Design review of a minibinder against a Pseudomonadota transglutaminase

The binder covers a patch of this transglutaminase where strands expose backbone groups and aromatic and aliphatic side chains, with acidic and basic residues around them. It is a 64-residue minibinder that meets this surface mainly through its second and third helices.

Target sequence: MLSLLCLIFAAWAWALDADYLPDEKLIERIRREHGAPAAERVAKWGALMQQLPAFDEMGRLRRVNAFVNSIPSATDMSIWGELDYWATPLEFLVKNAGDCDDYALTKYFTLRSSGIPAEKLRISYVRAWLPKQMKMEAHMVLSYFPSPDADPLILDNLISDIRPAPERTDLTPTHHFNAEGLWSARQRGQNGRIGDASRIGRWVGLLSRMKEGM

Starting binder: MKLSNREMRDFLRRKLDAGELDESDAKSVRMYLRQAEDNGPDDPDIKEPYADLAEEIVRRARRR

Modelled complex:
Amino acid sequence: MLSLLCLIFAAWAWALDADYLPDEKLIERIRREHGAPAAERVAKWGALMQQLPAFDEMGRLRRVNAFVNSIPSATDMSIWGELDYWATPLEFLVKNAGDCDDYALTKYFTLRSSGIPAEKLRISYVRAWLPKQMKMEAHMVLSYFPSPDADPLILDNLISDIRPAPERTDLTPTHHFNAEGLWSARQRGQNGRIGDASRIGRWVGLLSRMKEGM
Amino acid sequence: MKLSNREMRDFLRRKLDAGELDESDAKSVRMYLRQAEDNGPDDPDIKEPYADLAEEIVRRARRR
């Protein structure tokens, strides 16, 4: 009895990546420096992460996609475009504005902190067909692989529904990456691996800032 | 006349800095330039993620 309960508790603790959970001191610093609405968004994000282990993986995807997509698009604001780095989840939530990469990256780290393994998640570079503008646009989404050979489910901010990649005919993937690798979209599965994510300078810089608490 | 990848990057960087791209093309060019920087020098075994899109934007920007 006690050993089984300890194992269950340990699994729950491991499913929460406590290194990314905002504590009360951080939330109060954000309130002081950026105001109550920013502190409330960060607190809601922390509460979401604590609730995610109670749901199956699809429930985690839906909740994280909806939460992160509630942050307004900032295509008219060059807040992150003037910087040579990707925003951390905290920076994105505090600013309450972001571009497609901010949404994809924040979803990635939030789902990773909930215990979804790195091999099931890839950040995807895609080209998106925009029917109103009648042209292609560079875009970034999160791909979730239920199993290694499955078509991924696509989480982006262009639509609210989570759909399989074959149903997203508006998107043409080019490359994928996560903490474990960099892949070309030309080859499905593991055969498209072309290097390490450490080749991406913005990725390395992002991880460094997250470890420093921002 | 076709530009090399380096010439495309230089041309598009100038257009972006001058504010001469619409919002959608400006977003695509920023992502193209960031990808080219992130992936390092041109590697003949690695295609740039947005090279075809960047070429299309160059054609539009050079015509009118």

All structures and binding effects here are computed and await experimental confirmation. Residues numbered up to 64 are the binder's, and higher numbers are the target's. Each mutant is built on and compared with the parent sequence, meaning the best design so far.

D25Q/L53I is predicted to render the binder far less sticky toward the target. On helix 2, neutral Q25 gives up the salt bridge to target K135. On helix 3, I53 still lies against target E137 and A138 but trades M136 for R127. Either the lost charge or the altered branching could be responsible.

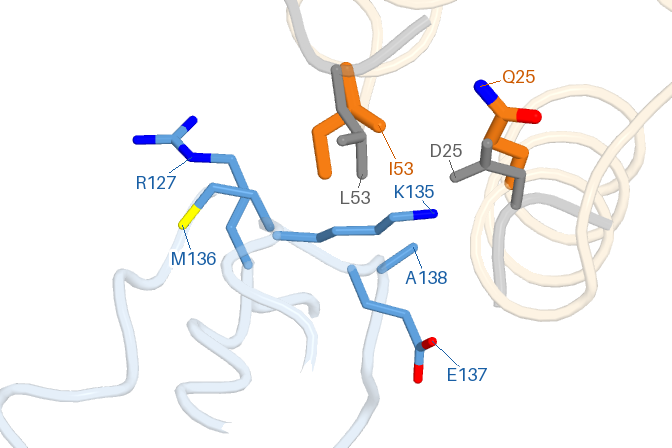
D25Q/L53I near target R127, K135, M136, E137 and A138, with old side chains gray, new ones orange and target residues blue. Each close-up shows one of several predicted models, with close polar atoms joined by dashes; the description keeps to bonds found in a majority of the models.

Once M31Y/Y50I is made, the binder is expected to grip about as tightly as the parent sequence, which stays. Y31 in helix 2 keeps target C100 and A138, loses H139 and hydrogen-bonds to D101. I50 in helix 3 forfeits the tyrosine's packing and its hydrogen bonds to the backbone of target V126 and H139. The binder shifts, and new contacts such as Y32 against target A138 may compensate.

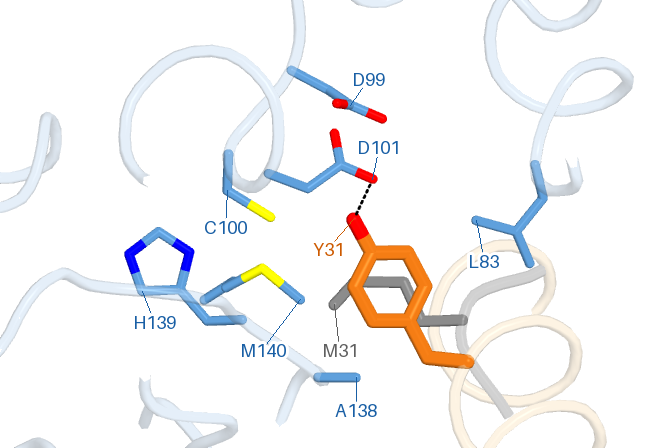
M31Y beside target C100, D101, A138 and H139.

Next is M31I/R34E, a looser binder in the model. I31 keeps target A138 but exchanges C100 and H139 for Y125. Reversing the charge at position 34 in helix 2 replaces a salt bridge to target D101 with one to R202. That pairing looks sensible locally, but the binder moves and K27 loses target E137 and A138, which may outweigh it.

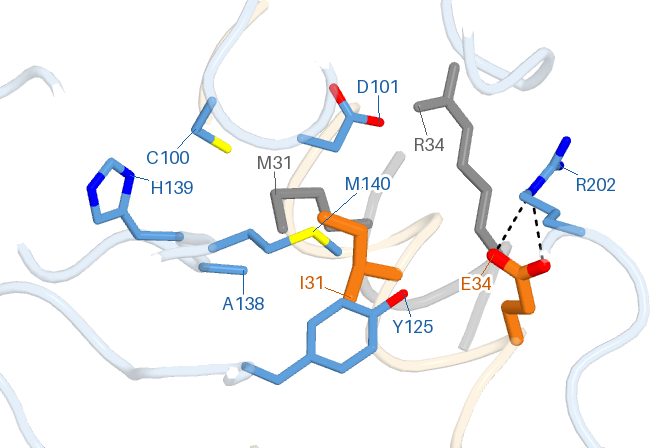
M31I/R34E among target C100, D101, Y125, A138 and R202.

For A51E/V58I, the model reports essentially unaltered binding, and neither mutation is kept. These helix 3 positions make no lasting target contact before or after. R34 loses a backbone hydrogen bond to target R202, apparently at little cost.

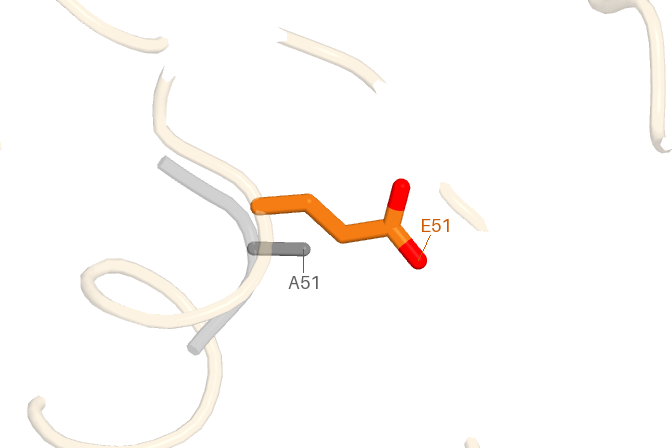
A51E, with no target residue close enough to draw.

Should N39F be made, recognition of the target is predicted to improve. The asparagine, at the end of helix 2, offers only a backbone hydrogen bond to target R199. Phenylalanine instead nestles against target Y125, L182 and I200. Covering these largely nonpolar side chains probably explains the gain, even though Y50 loses its bond to target V126. N39F enters the parent sequence.

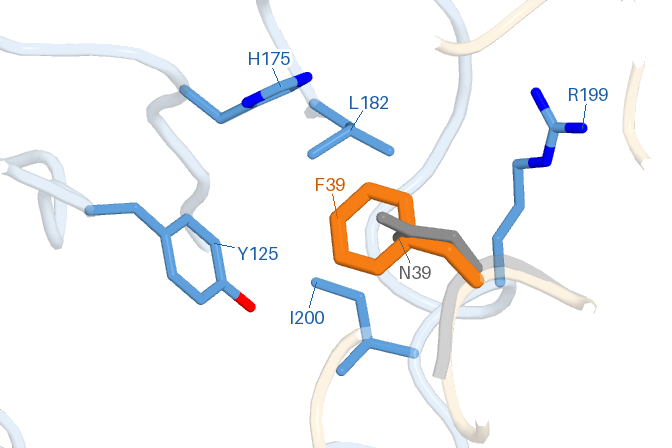
N39F beside target Y125, H175, L182, R199 and I200.

R34N/I46L yields a binder computed to grip about as firmly as this parent, and is not adopted. N34 stays against target R202 without arginine's like charge and hydrogen-bonds to D84. L46 in helix 3 moves from target I194 and R199 to H175. As the binder shifts, D38 loses contacts with target R202, so gains and losses may cancel.

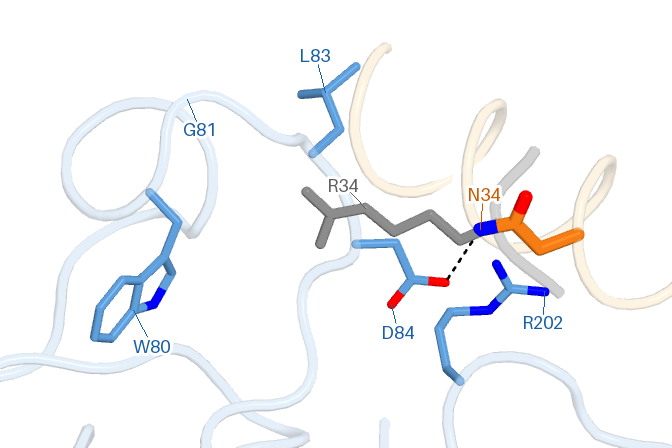
R34N near target L83, D84 and R202.

P49G/A51G makes the binder stickier toward the target in the model. In helix 3, P49 rests on target Y125 and H175, whereas G49 only grazes R127, and position 51 has no stable contact either way. The binder resettles, bringing F39 and D43 to target H175 and Y32 to A138. Glycine's small size and backbone freedom may permit a better seating, though neither mutation can be credited alone. Both are carried forward.

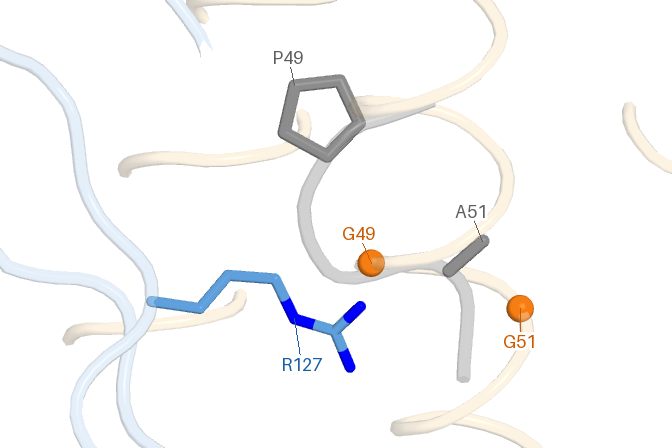
P49G/A51G near target R127, with the old binder laid onto the new pose.

With D52E in place, the predicted grip is about as tight as the parent's. Either acid at this helix 3 position forms a salt bridge with target R127, so the extra length seems unimportant despite a shift in pose. The parent keeps D52.

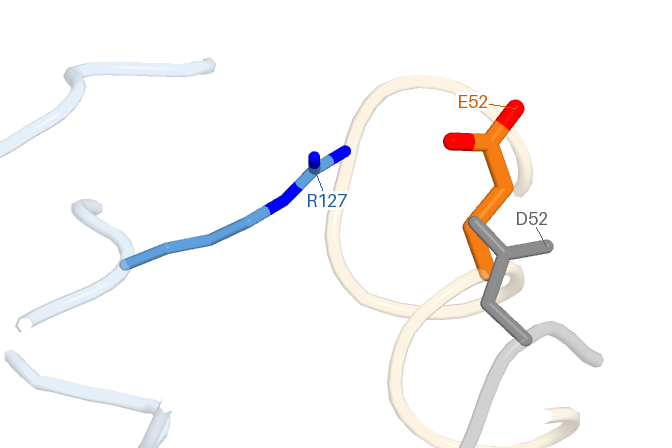
D52E beside target R127, with the old binder overlaid on the new pose.

R34N/I46L is evaluated again, now on the glycine-containing parent, and the result is a looser predicted binder. Here R34 has a salt bridge to target D84, which N34 reduces to a hydrogen bond, while position 46 touches H175 either way. The binder shifts, K27 loses target E137 and M31 loses C100. The cost of these mutations appears to depend on the pose they start from.

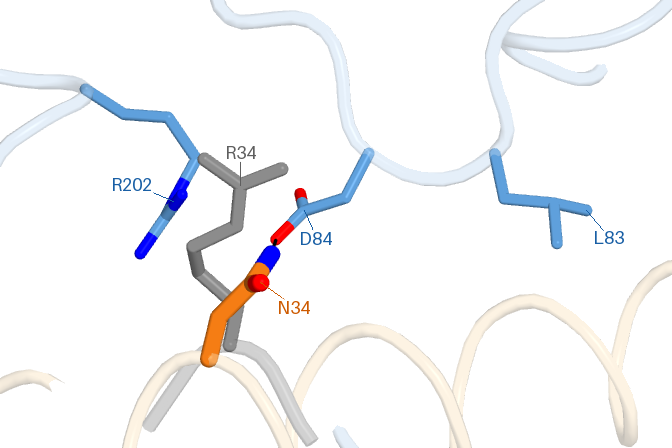
R34N beside target L83, D84 and R202.

The computed result for N5D is much the same binding, and the parent stands. Position 5 in helix 1 has no persistent target contact as amide or acid, and the contacts rearranged elsewhere bring no clear net effect.

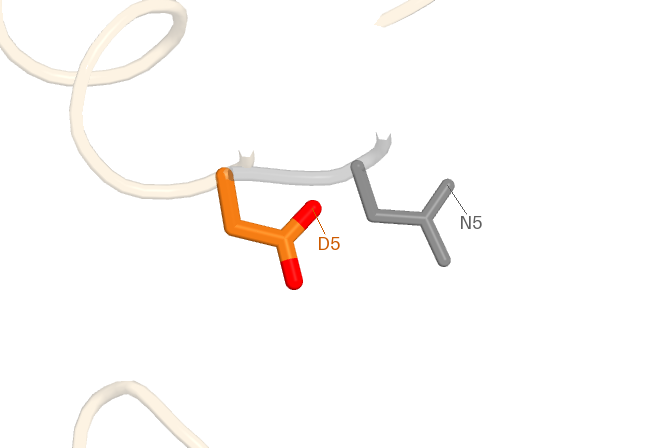
N5D, with no target residue within drawing distance.

If R30K/D38P is made, recognition is expected to deteriorate. K30 retains target L83 and adds a hydrogen bond to the S78 backbone and a salt bridge to D99. P38 touches target I200 as the aspartate does. These local contacts do not explain the decline. Proline may distort helix 2, which would fit Q35 and F39 leaving target Y125.

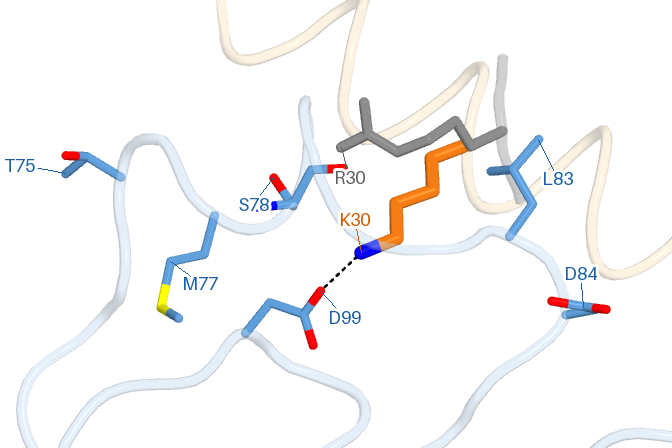
R30K near target S78, L83, D84 and D99.

F39W/R63A yields a binder predicted to grip more firmly than the parent. W39 keeps the packing against target Y125, H175 and L182, gives up I200 and adds a hydrogen bond to Y125. Position 63 in helix 3 shows no regular contact in either form. The indole, a broad ring with a hydrogen-bond donor, is the likelier contributor, but it is not tested alone. Both mutations join the parent sequence.

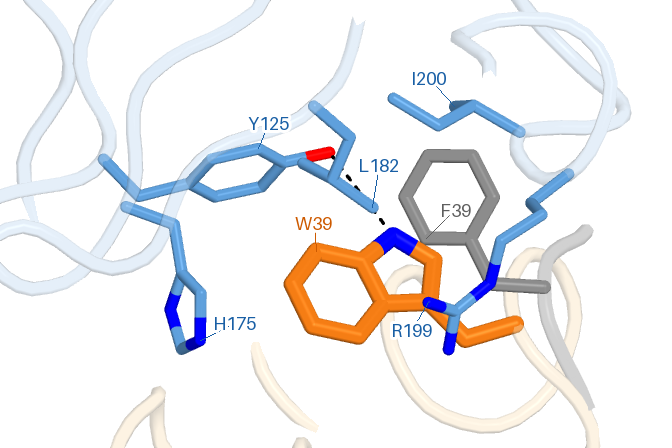
F39W among target Y125, H175, L182 and I200, with the old binder laid onto the new pose.

R34P/Y50S leaves the modelled binder far less sticky. P34 loses the salt bridges to target D99 and D101 and may strain helix 2. S50 is too short to take over tyrosine's packing on target Y125 and A138 or its bonds to the V126 and H139 backbone. Since an earlier mutant tolerates Y50I alongside M31Y, losing the tyrosine may not be the whole cause.

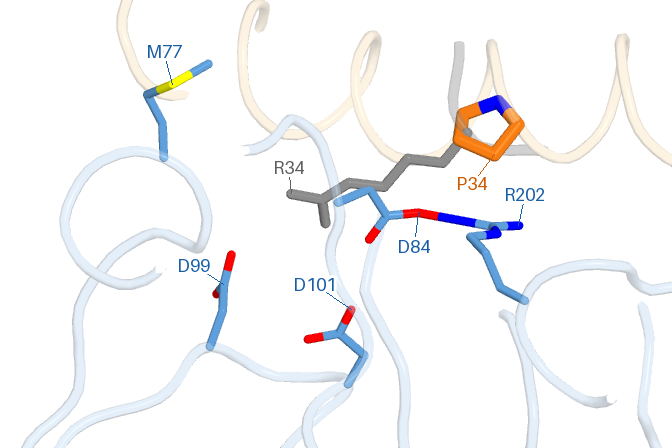
R34P near target D84, D99, D101 and R202.

Once D45E/L53V is made, the binder is expected to hold about as tightly as the parent, which is retained. E45 in helix 3 stays on target I194, switches its salt bridge from R199 to R186 and hydrogen-bonds to H175. V53 keeps target M136 and trades E137 and A138 for R127. A smaller nonpolar side chain seems acceptable here, at least alongside E45.

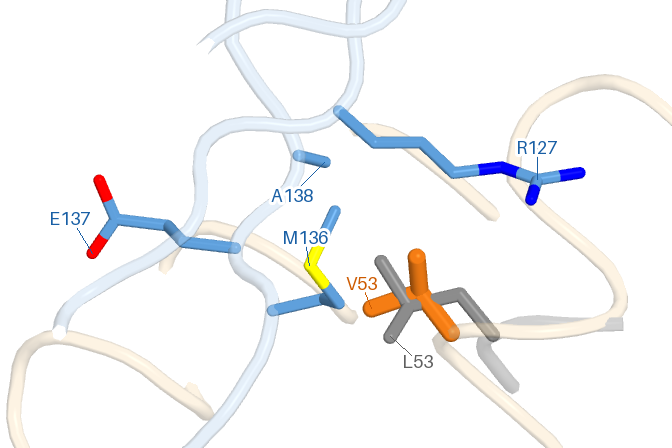
L53V beside target R127, M136, E137 and A138.

The K47L/L53S mutant is computed to be a far looser binder. K47 in helix 3 only brushes target R127, and L47 makes no lasting contact. S53 abandons leucine's packing on target M136, E137 and A138, and Y50 loses its bond to H139. Uncovering that strand is the more plausible cause, though K47L may contribute.

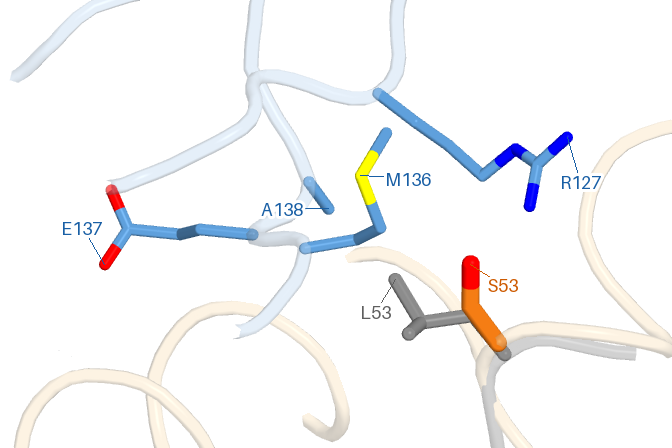
L53S near target R127, M136, E137 and A138.

For S28A/D38N, the model reports greatly impaired binding. In helix 2, A28 lacks the hydroxyl that bonds to the backbone of target A138. Neutral N38 loses the salt bridge and backbone hydrogen bond to target R202 and only skims I200. Both mutations look conservative, yet each removes specific polar pairing, and their effects cannot be separated.

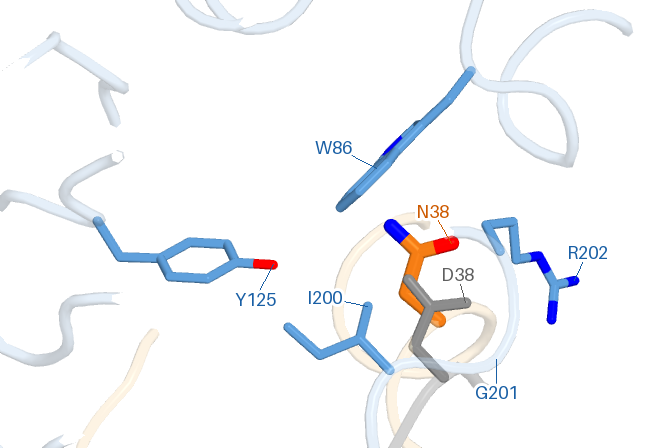
D38N near target I200, G201 and R202.

Should S24T/Q35Y be made, predicted recognition deteriorates sharply. T24 lies against target K135 and E137 but loses serine's hydrogen bond to E137. Y35 packs against target Y125 and H175 and hydrogen-bonds to H175, where glutamine scarcely reaches Y125. Meanwhile R34 loses target D99, and D38 its bond to the R202 backbone. The added bulk may unsettle the polar contacts of helix 2.

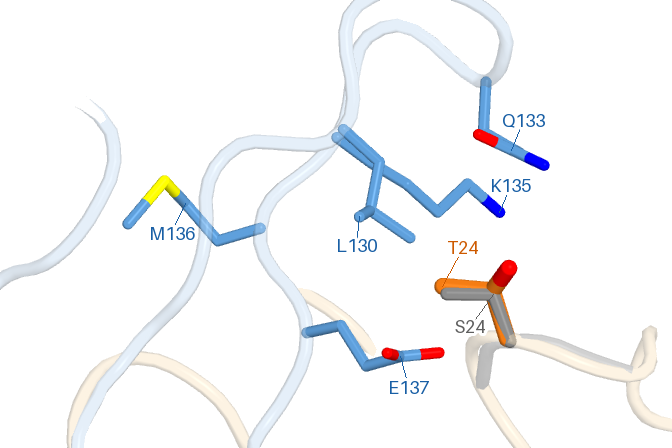
S24T beside target K135, M136 and E137.

The best design overall is N39W/P49G/A51G/R63A, predicted to bind far better than the start, with a confidently modelled interface.

Final binder: MKLSNREMRDFLRRKLDAGELDESDAKSVRMYLRQAEDWGPDDPDIKEGYGDLAEEIVRRARAR

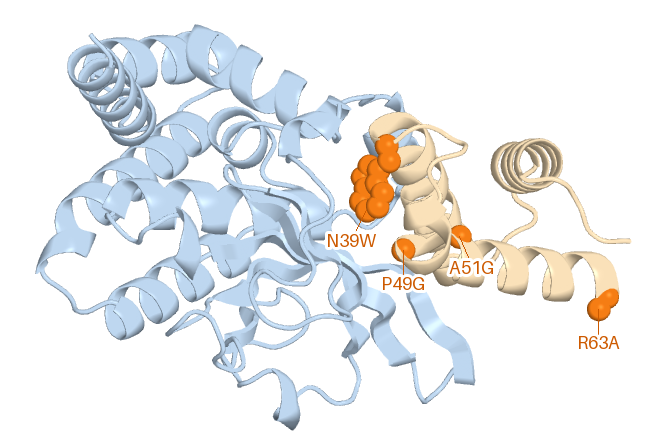
The final complex, with the target pale blue, the binder pale orange and side chains that differ from the start as orange spheres.

The predictions favor a large aromatic residue at binder position 39, against target Y125, H175 and L182, and the glycine pair at 49 and 51. They also favor a nonpolar side chain at 53 along target M136 to A138, with leucine the safest choice. M31 and Y50 cover the area around target A138 and H139, although a joint replacement is tolerated.

Around this packing, the favored design pairs binder D25 with target K135, S24 and K27 with E137, S28 with the A138 backbone, R34 with D99 and D101, and D38 with R202. Most of that evidence comes from paired mutations, so individual contributions remain uncertain. On these predictions, keep the small hydroxyls and matched charges, and avoid proline in helix 2, serine at 53, neutral amides at 25 or 38, and added bulk at 24 and 35 together.